Sequence edits in a nanobody designed against a MazG domain protein

The target is NTP pyrophosphohydrolase MazG putative catalytic core domain-containing protein.

Target sequence: MDLKEIQERNYQATVKRGLITAATTFDDFIDKIKEETLELIYSAEIDIRSGDIKYMFDELELSDIIITCFNMAKYYDIDIQKALEEKTLINETR

Starting nanobody, numbered sequentially along the chain: DVQLQESGGGSVQAGGSLTLSCTASGLLIPLYVMGWYRQAPGKERELIATILVGGSADYKDSVQGRFIITRDNTGDNTKSTVTLQMNRLKPEDTAVYYCNTQHMITRQQTWGQGTRVTVSS

The two are predicted to dock like this:
Amino acid sequence: MDLKEIQERNYQATVKRGLITAATTFDDFIDKIKEETLELIYSAEIDIRSGDIKYMFDELELSDIIITCFNMAKYYDIDIQKALEEKTLINETR
Amino acid sequence: DVQLQESGGGSVQAGGSLTLSCTASGLLIPLYVMGWYRQAPGKERELIATILVGGSADYKDSVQGRFIITRDNTGDNTKSTVTLQMNRLKPEDTAVYYCNTQHMITRQQTWGQGTRVTVSS
């Protein structure tokens, strides 16, 4: 399953749950990104046995942040693949 | 910036218990790992216990099973209080104990003033 299919399936599931509607605002997406970021922070685990502080994160909570950004891009008709490609080239040529 | 307020400590005989407390105040306190270091006379400061906002904790082997760290956070994300319950204390636990915060991203640290713990045999 490629990223475009992942985006489309998650967007439709979110709409089906009633969490994205025609009334959804820019602020609603920002609030959801903030919420998912806090969930990642609260899920983090710590390991100090090596003498250094190591953090371990729940990969599904990290995925929720990415999915939220994909849903926002879909809602606003942003070609996220193209934006990511352009940003990647910029970062590689810095 | 993070402000720290420490309390607790003192003297106890071996086998006894003590409780340390530390309250961190500031902006977005959930982004800070909290815990304790200790420094015994003539030794380097060592990390002994840490805890994240979600309750995940870890311990140095020398205190594992005897020390318990817990953390309470305010809902507005401006304060956390950590408590270190120290049980079955040994003379080698004698040290100055420092509360510490470390920002999870920038690694900027804030240190408490230190709390003396003395365990007599």
């Amino acid at each position: 399953m490629d990223l475009k299919e992942i985006q489309e399936r998650n967007y439709q599931a979110t709409v089906k749950r009633g969490l994205i509607t025609a009334a959804t605002t820019f602020d609603d997406f920002i609030d959801k990104i903030k919420e998912e970021t806090l969930e990642l922070i609260y899920s983090a685990e710590i390991d100090i046995r090596s003498g250094d502080i190591k953090y371990m994160f729940d990969e599904l909570e990290l995925s929720d942040i990415i999915i939220t950004c994909f849903n926002m891009a879909k809602y606003y008709d942003i070609d996220i693949q193209k934006a990511l490609e352009e940003k990647t080239l910029i970062n590689e040529t810095r | 910036d993070v402000q720290l307020q420490e309390s607790g400590g003192g003297s106890v005989q071996a086998g006894g218990s003590l409780t340390l407390s530390c309250t961190a105040s500031g902006l977005l306190i959930p982004l800070y790992v909290m815990g304790w270091y200790r420094q015994a006379p003539g030794k380097e400061r060592e990390l002994i216990a840490t805890i994240l906002v979600g309750g995940s904790a870890d311990y140095k082997d020398s205190v594992q099973g005897r020390f318990i760290i817990t953390r309470d956070n305010t809902g507005d994300n401006t304060k956390s209080t950590v408590t270190l319950q120290m049980n079955r204390l040994k003379p080698e636990d004698t040290a100055v104990y420092y509360c510490n915060t470390q920002h999870m991203i920038t690694r900027q640290q804030t240190w408490g003033q230190g709390t003396r713990v003395t365990v007599s045999s």

All structures and outcomes described here come from computational prediction rather than measurement.

The first variant, p.Leu52Val in CDR2, is predicted to bind the target worse than the starting design, which serves as the template (the best design so far). Valine shortens the hydrophobic side chain and moves its branch next to the backbone. Neither design is placed reliably on the target, so contacts cannot explain the loss.

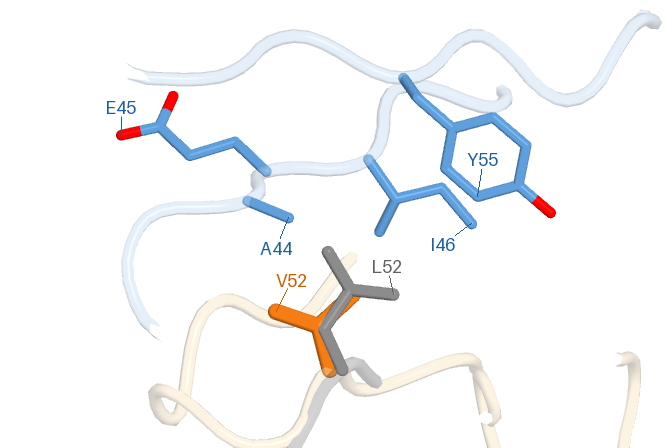
The p.Leu52Val edit, with the old side chain in gray, the new one in orange, and target Ala44, Glu45, Ile46 and Tyr55 in blue. Dashes in these pictures mark polar contacts in a single prediction; the description keeps to bonds found in a majority of the models.

For variant p.Val53Ile/p.Ser56Lys, predicted affinity is lower than the template's. Both edits enlarge CDR2 side chains, and the lysine adds a positive charge. The binding mode remains uncertain, and the effects of the two edits cannot be separated.

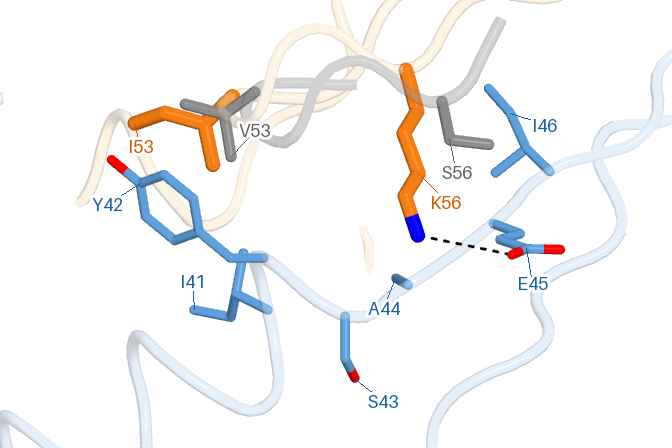
The p.Val53Ile/p.Ser56Lys edits, with target residues Ile41 through Ile46.

The p.Tyr59Val/p.Met104Arg variant appears in the prediction to bind less strongly than the template. It removes an aromatic ring from CDR2 and replaces a flexible hydrophobic residue in CDR3 with a charged one. Without a dependable model of the complex, the cause stays open.

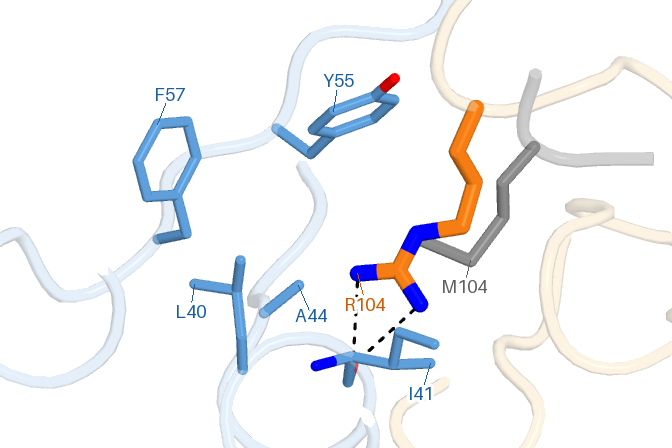
The p.Met104Arg edit, with target Leu40, Ile41, Ala44, Tyr55 and Phe57.

Carrying p.Thr50Ile/p.Asp58Met, the binder is expected to bind worse than the template. Two polar CDR2 residues become hydrophobic, and a negative charge is removed. The added hydrophobic surface does not settle the nanobody into a defined position.

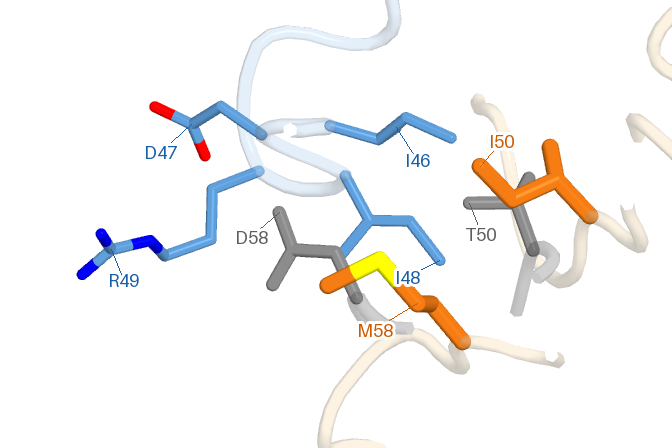
The p.Thr50Ile/p.Asp58Met edits, with target Ile46, Asp47, Ile48 and Arg49.

The predicted consequence of p.Pro30Asp/p.Ala57Ser is essentially unchanged binding. Unlike the template, this variant has identifiable contacts: Asp30 in CDR1 forms a hydrogen bond with target Tyr42, and Ser57 in CDR2 grazes target Ile46. These bring no clear advantage, and the starting design remains the template.

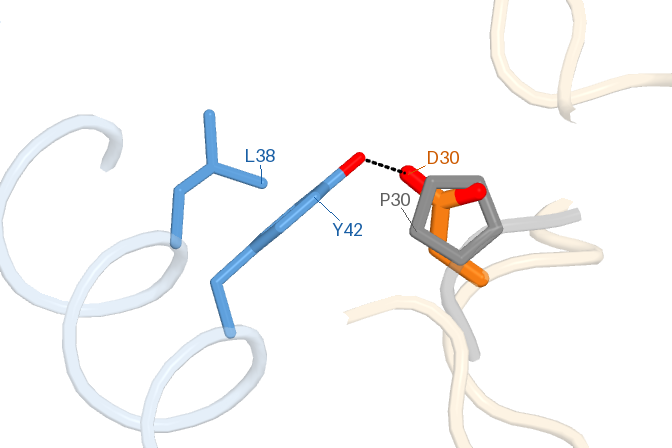
The p.Pro30Asp edit, with target Leu38 and Tyr42.

With the p.Pro30Leu/p.Asp58Glu variant, the result is poorer predicted binding. Leucine replaces the rigid proline of CDR1, while glutamate keeps the negative charge at binder position 58 on a longer side chain. No reliable arrangement emerges from which to interpret the change.

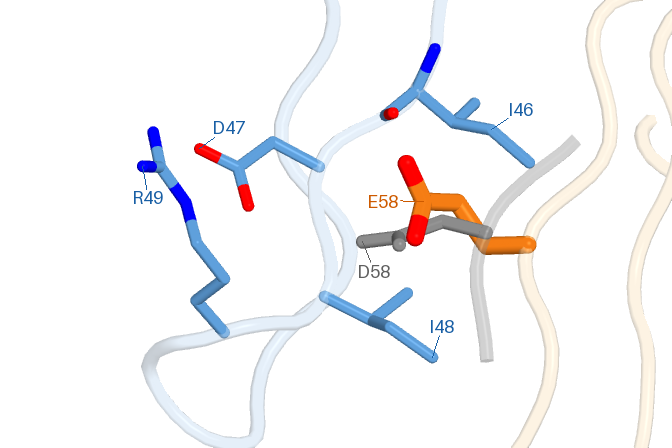
The p.Asp58Glu edit, with target Ile46, Asp47, Ile48 and Arg49.

For variant p.Thr50Lys/p.Asp58Ser, computed affinity is far higher than the template's, and it becomes the new template. The nanobody now takes a defined position. Binder Lys50 lies against target Ile46 and Ile48, plausibly using the hydrocarbon part of its side chain. Binder Ser58 sits along target Ile46, Asp47 and Ile48 and forms a hydrogen bond with the Ile48 backbone. A small, neutral hydroxyl side chain may suit this site because aspartate or glutamate would bring negative charge near target Asp47, while methionine is bulkier and cannot make the same bond. The two edits arrive together, however, so neither can be credited alone.

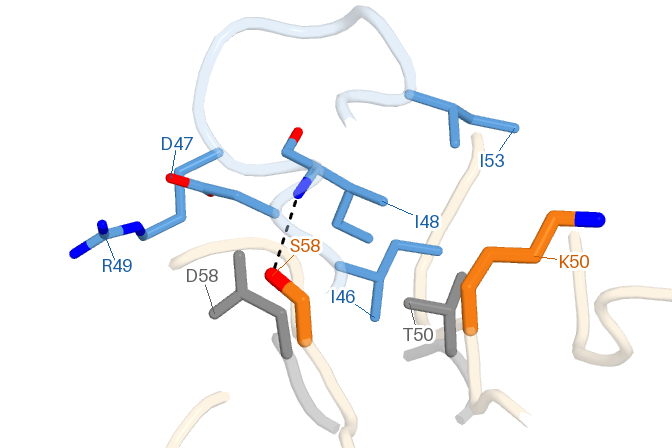
The p.Thr50Lys/p.Asp58Ser edits, with target Ile46, Asp47, Ile48, Arg49 and Ile53.

The p.Leu52Met/p.Met104Ala variant appears in the model to bind far less strongly than this template. In the template, binder Leu52 nestles among target Ala44, Glu45, Ile46 and Tyr55, and binder Met104 rests against the aromatic target residues Tyr55 and Phe57. After the edits, the complex is no longer predicted with confidence. Alanine probably cannot reach the rings, and methionine may fit the leucine site less well, although their shares in the loss are unknown.

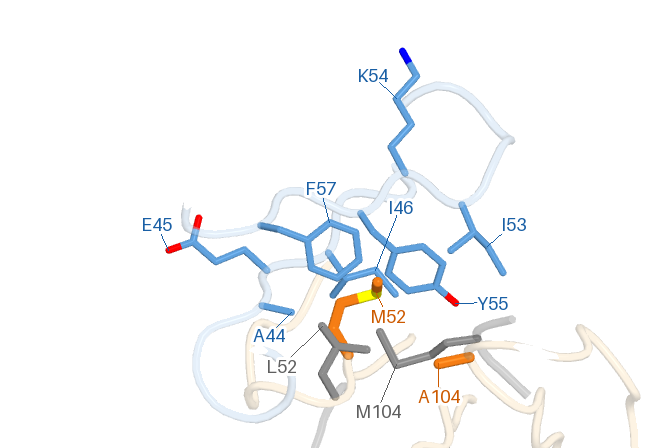
The p.Leu52Met/p.Met104Ala variant laid onto the earlier design's pose, with target residues including Ala44, Ile46, Tyr55 and Phe57.

Carrying p.Ser56Ile, the binder is predicted to bind far worse than the template. Binder Ser56 contacts target Glu45 and forms a hydrogen bond with the backbone of target Ile46; with isoleucine, the nanobody has no dependable placement. This single edit suggests that the position needs a small polar group able to approach the target's main chain, which a branched hydrocarbon cannot supply.

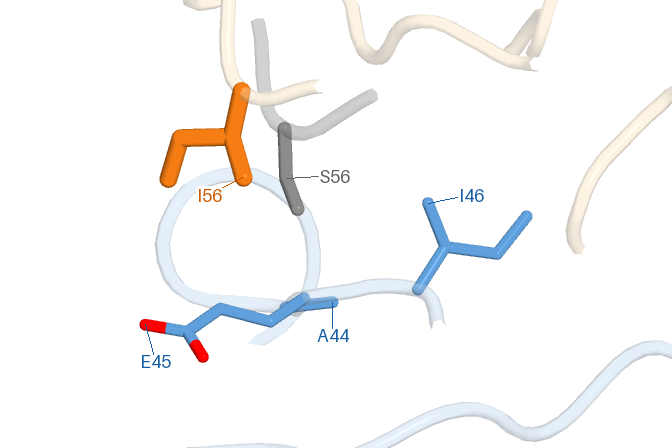
The p.Ser56Ile edit, with target Ala44, Glu45 and Ile46.

The computed consequence of p.Pro30Ile/p.Leu31Ile is strengthened binding, and both CDR1 edits enter the template. Binder Pro30 makes only glancing contact with Ile41 and Tyr42 on a target helix, and Ile30 extends this light contact to target Leu38. Binder Ile31 lies against target Ile41, as the leucine did. Elsewhere, binder Val33 gains contact with target Ile46, while binder Val53 loses its contact with target Ile41. A better hydrophobic fit is a possible explanation, but the contact changes are modest and do not single out either edit.

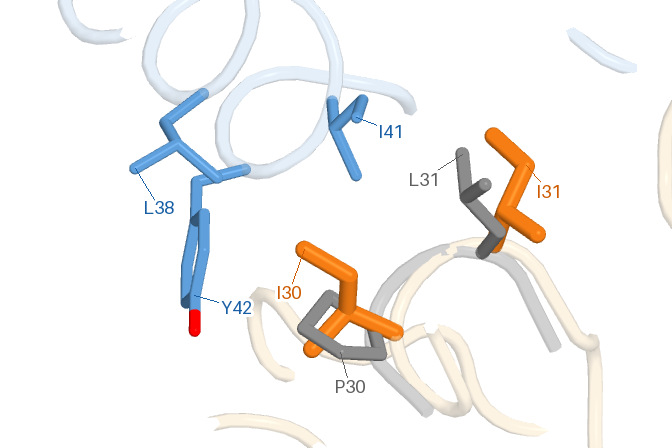
The p.Pro30Ile/p.Leu31Ile edits, with target Leu38, Ile41 and Tyr42.

With the p.Ala57Val/p.Tyr59Ile variant, the result is much poorer predicted binding than with the template. Binder position 57 only brushes target Ile46 as either alanine or valine. Binder Tyr59 lightly touches target Ile48 and Arg49, whereas Ile59 keeps no consistent contact. Such marginal contacts do not account for so large a loss; two β-branched residues might instead disturb the shape of CDR2 on either side of Ser58.

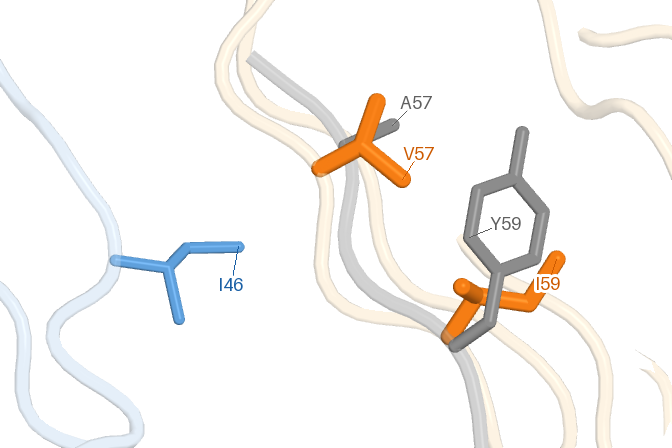
The p.Ala57Val/p.Tyr59Ile edits, with the old binder laid onto the new pose and target Ile46 drawn.

For variant p.Ser56Tyr, modelled affinity is lower than the template's. The tyrosine lies against target Glu45 and Ile46, but the serine's hydrogen bond to the Ile46 backbone is gone. Its hydroxyl is probably held too far out to substitute. Together with the isoleucine result, this suggests that added bulk here does not compensate for the backbone bond.

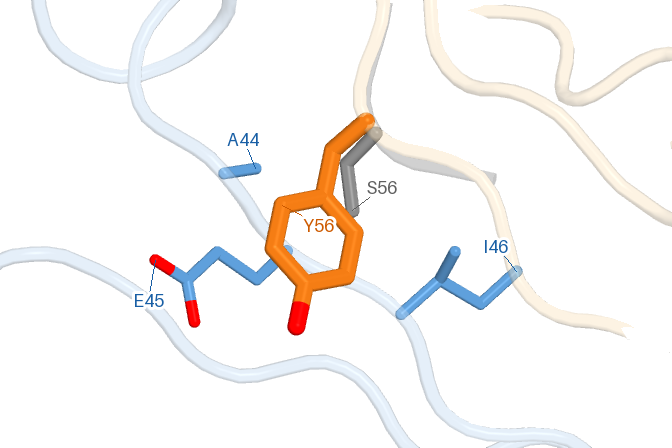
The p.Ser56Tyr edit, with target Ala44, Glu45 and Ile46.

The p.Val33Ser variant appears in the prediction to bind more strongly than the template, and replaces it. Val33 in CDR1 makes nonpolar contact with target Ile46 and Tyr55. Serine gives up Ile46 but stays against Tyr55 and forms a hydrogen bond with it. Binder Gln102 also gains a hydrogen bond to that tyrosine, binder Ile30 settles more firmly against target Ile41, and framework Leu47 meets target Ile53. The likely reading is that target Tyr55 benefits from polar partners as well as hydrophobic cover, and that the smaller residue lets the surrounding surfaces draw together.

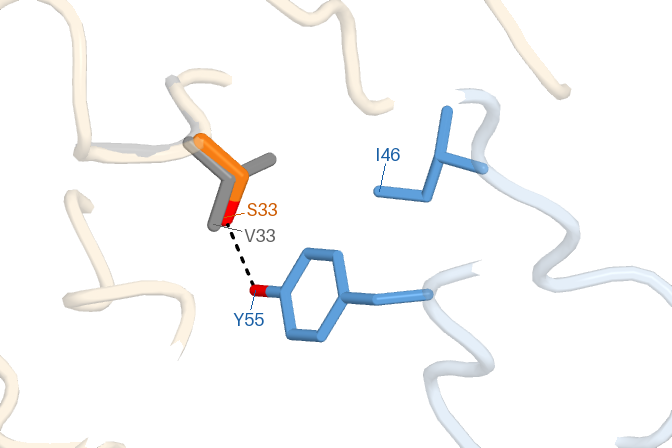
The p.Val33Ser edit, with target Ile46 and Tyr55.

Carrying p.Ser33Asp/p.Tyr59Asn, the binder is expected to bind far worse than the updated template. Binder Asp33 has no stable target contact, and the hydrogen bonds from binder positions 33 and 102 to target Tyr55 disappear. Close contact is also lost between binder Ile30 and target Ile41, and between binder Ser58 and target Ile48. Binder Asn59 skims target Ile48 and Arg49 much as the tyrosine did. New contacts do not compensate: binder Asp61 meets target Arg49, with a hydrogen bond between their backbones, and binder Met104 reaches target Ile41. The interface seems to shift, perhaps because a carboxylate is costly to bury at position 33, although the edit at 59 may contribute.

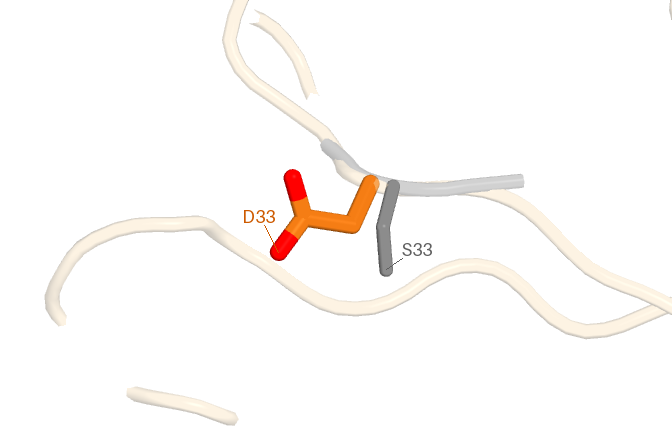
The p.Ser33Asp edit, with the old binder laid onto the new pose and no target residue near enough to be drawn.

The predicted consequence of p.Ser33Phe/p.Ala57Asp is greatly weakened binding. Binder Phe33 spreads across target Ile46, Ile53 and Tyr55 but lacks the serine's hydrogen bond. Target Tyr55 also loses contact with binder Leu52 and Gln102, including the glutamine's hydrogen bond, though it gains a bond to the backbone of binder Met104. Binder Lys50 newly meets target Ile53, and binder Asp57, like the alanine, only grazes target Ile46. The large ring may crowd out the tyrosine's usual partners, but a penalty from the new charge at 57 cannot be excluded.

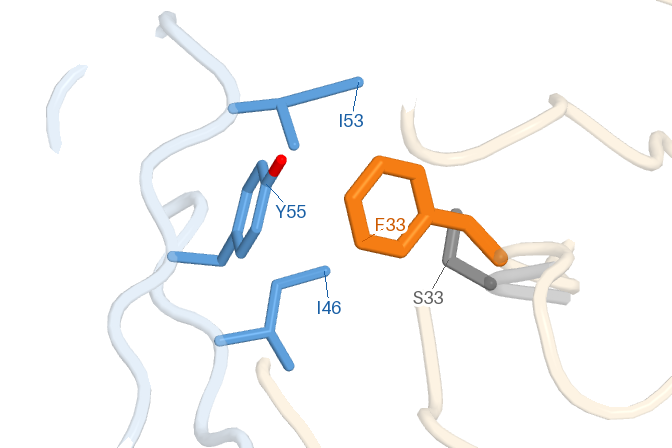
The p.Ser33Phe edit, with target Ile46, Ile53 and Tyr55.

With the p.Lys50Tyr/p.Tyr59Phe variant, predicted binding is about the same, and the template is retained. Binder Tyr50 keeps the lysine's contacts with target Ile46 and Ile48 and adds target Ile53, while framework Leu47 gains target Gly51 and Asp52. Binder Phe59 retains the tyrosine's faint contact with target Ile48 and Arg49. Unless the edits offset each other, neither the positive charge at 50 nor the hydroxyl at 59 seems essential.

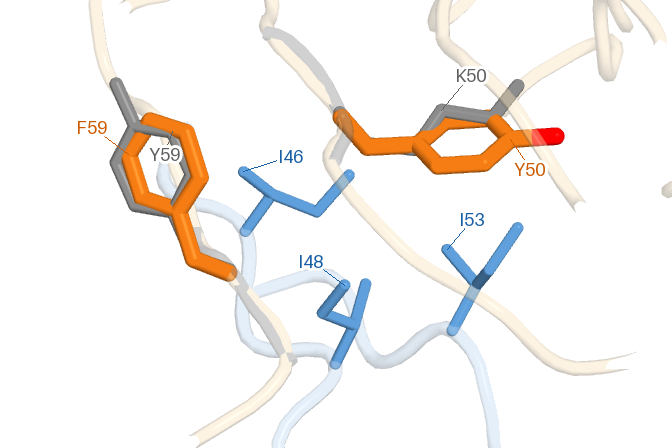
The p.Lys50Tyr/p.Tyr59Phe edits, with target Ile46, Ile48 and Ile53.

The best design overall carries p.Pro30Ile/p.Leu31Ile/p.Val33Ser/p.Thr50Lys/p.Asp58Ser. It is predicted to bind far better than the starting nanobody, through a confidently modelled interface.

Final sequence: DVQLQESGGGSVQAGGSLTLSCTASGLLIIIYSMGWYRQAPGKERELIAKILVGGSASYKDSVQGRFIITRDNTGDNTKSTVTLQMNRLKPEDTAVYYCNTQHMITRQQTWGQGTRVTVSS

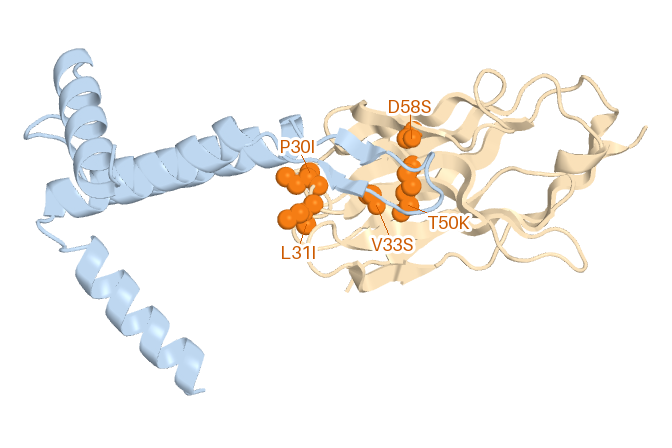
The whole final complex, with the target in pale blue, the binder in pale orange, and side chains that differ from the start as orange spheres.

The predictions favor a binder whose CDR2 follows the target from Ala44 to Ile48, with serines at binder positions 56 and 58 bonding to the backbone of target Ile46 and Ile48. Beside them, binder position 50 suits a side chain long enough to cover those isoleucines, either lysine or tyrosine, and position 52 is best left as leucine. Target Tyr55 is the other focus. It is best served by hydrogen bonds from binder Ser33 and Gln102 and by hydrophobic contact from binder Leu52 and Met104. Nonpolar binder residues complete the interface: Met104 and Ile105 against target Phe57, Ile30 against target Ile41, Val53 against target Tyr42, and framework Leu47 against target Ile48 and Ile53.

The predictions most directly disfavor bulky residues at binder position 56 and valine at 52. With less certainty, because the edits are paired, they also disfavor an acidic or aromatic residue at 33, an acidic or long residue at 58, valine or aspartate at 57, loss of the aromatic ring at 59, and alanine or arginine at 104. Extra contact is not favored when it comes at the cost of the hydrogen bonds to the target backbone or to target Tyr55.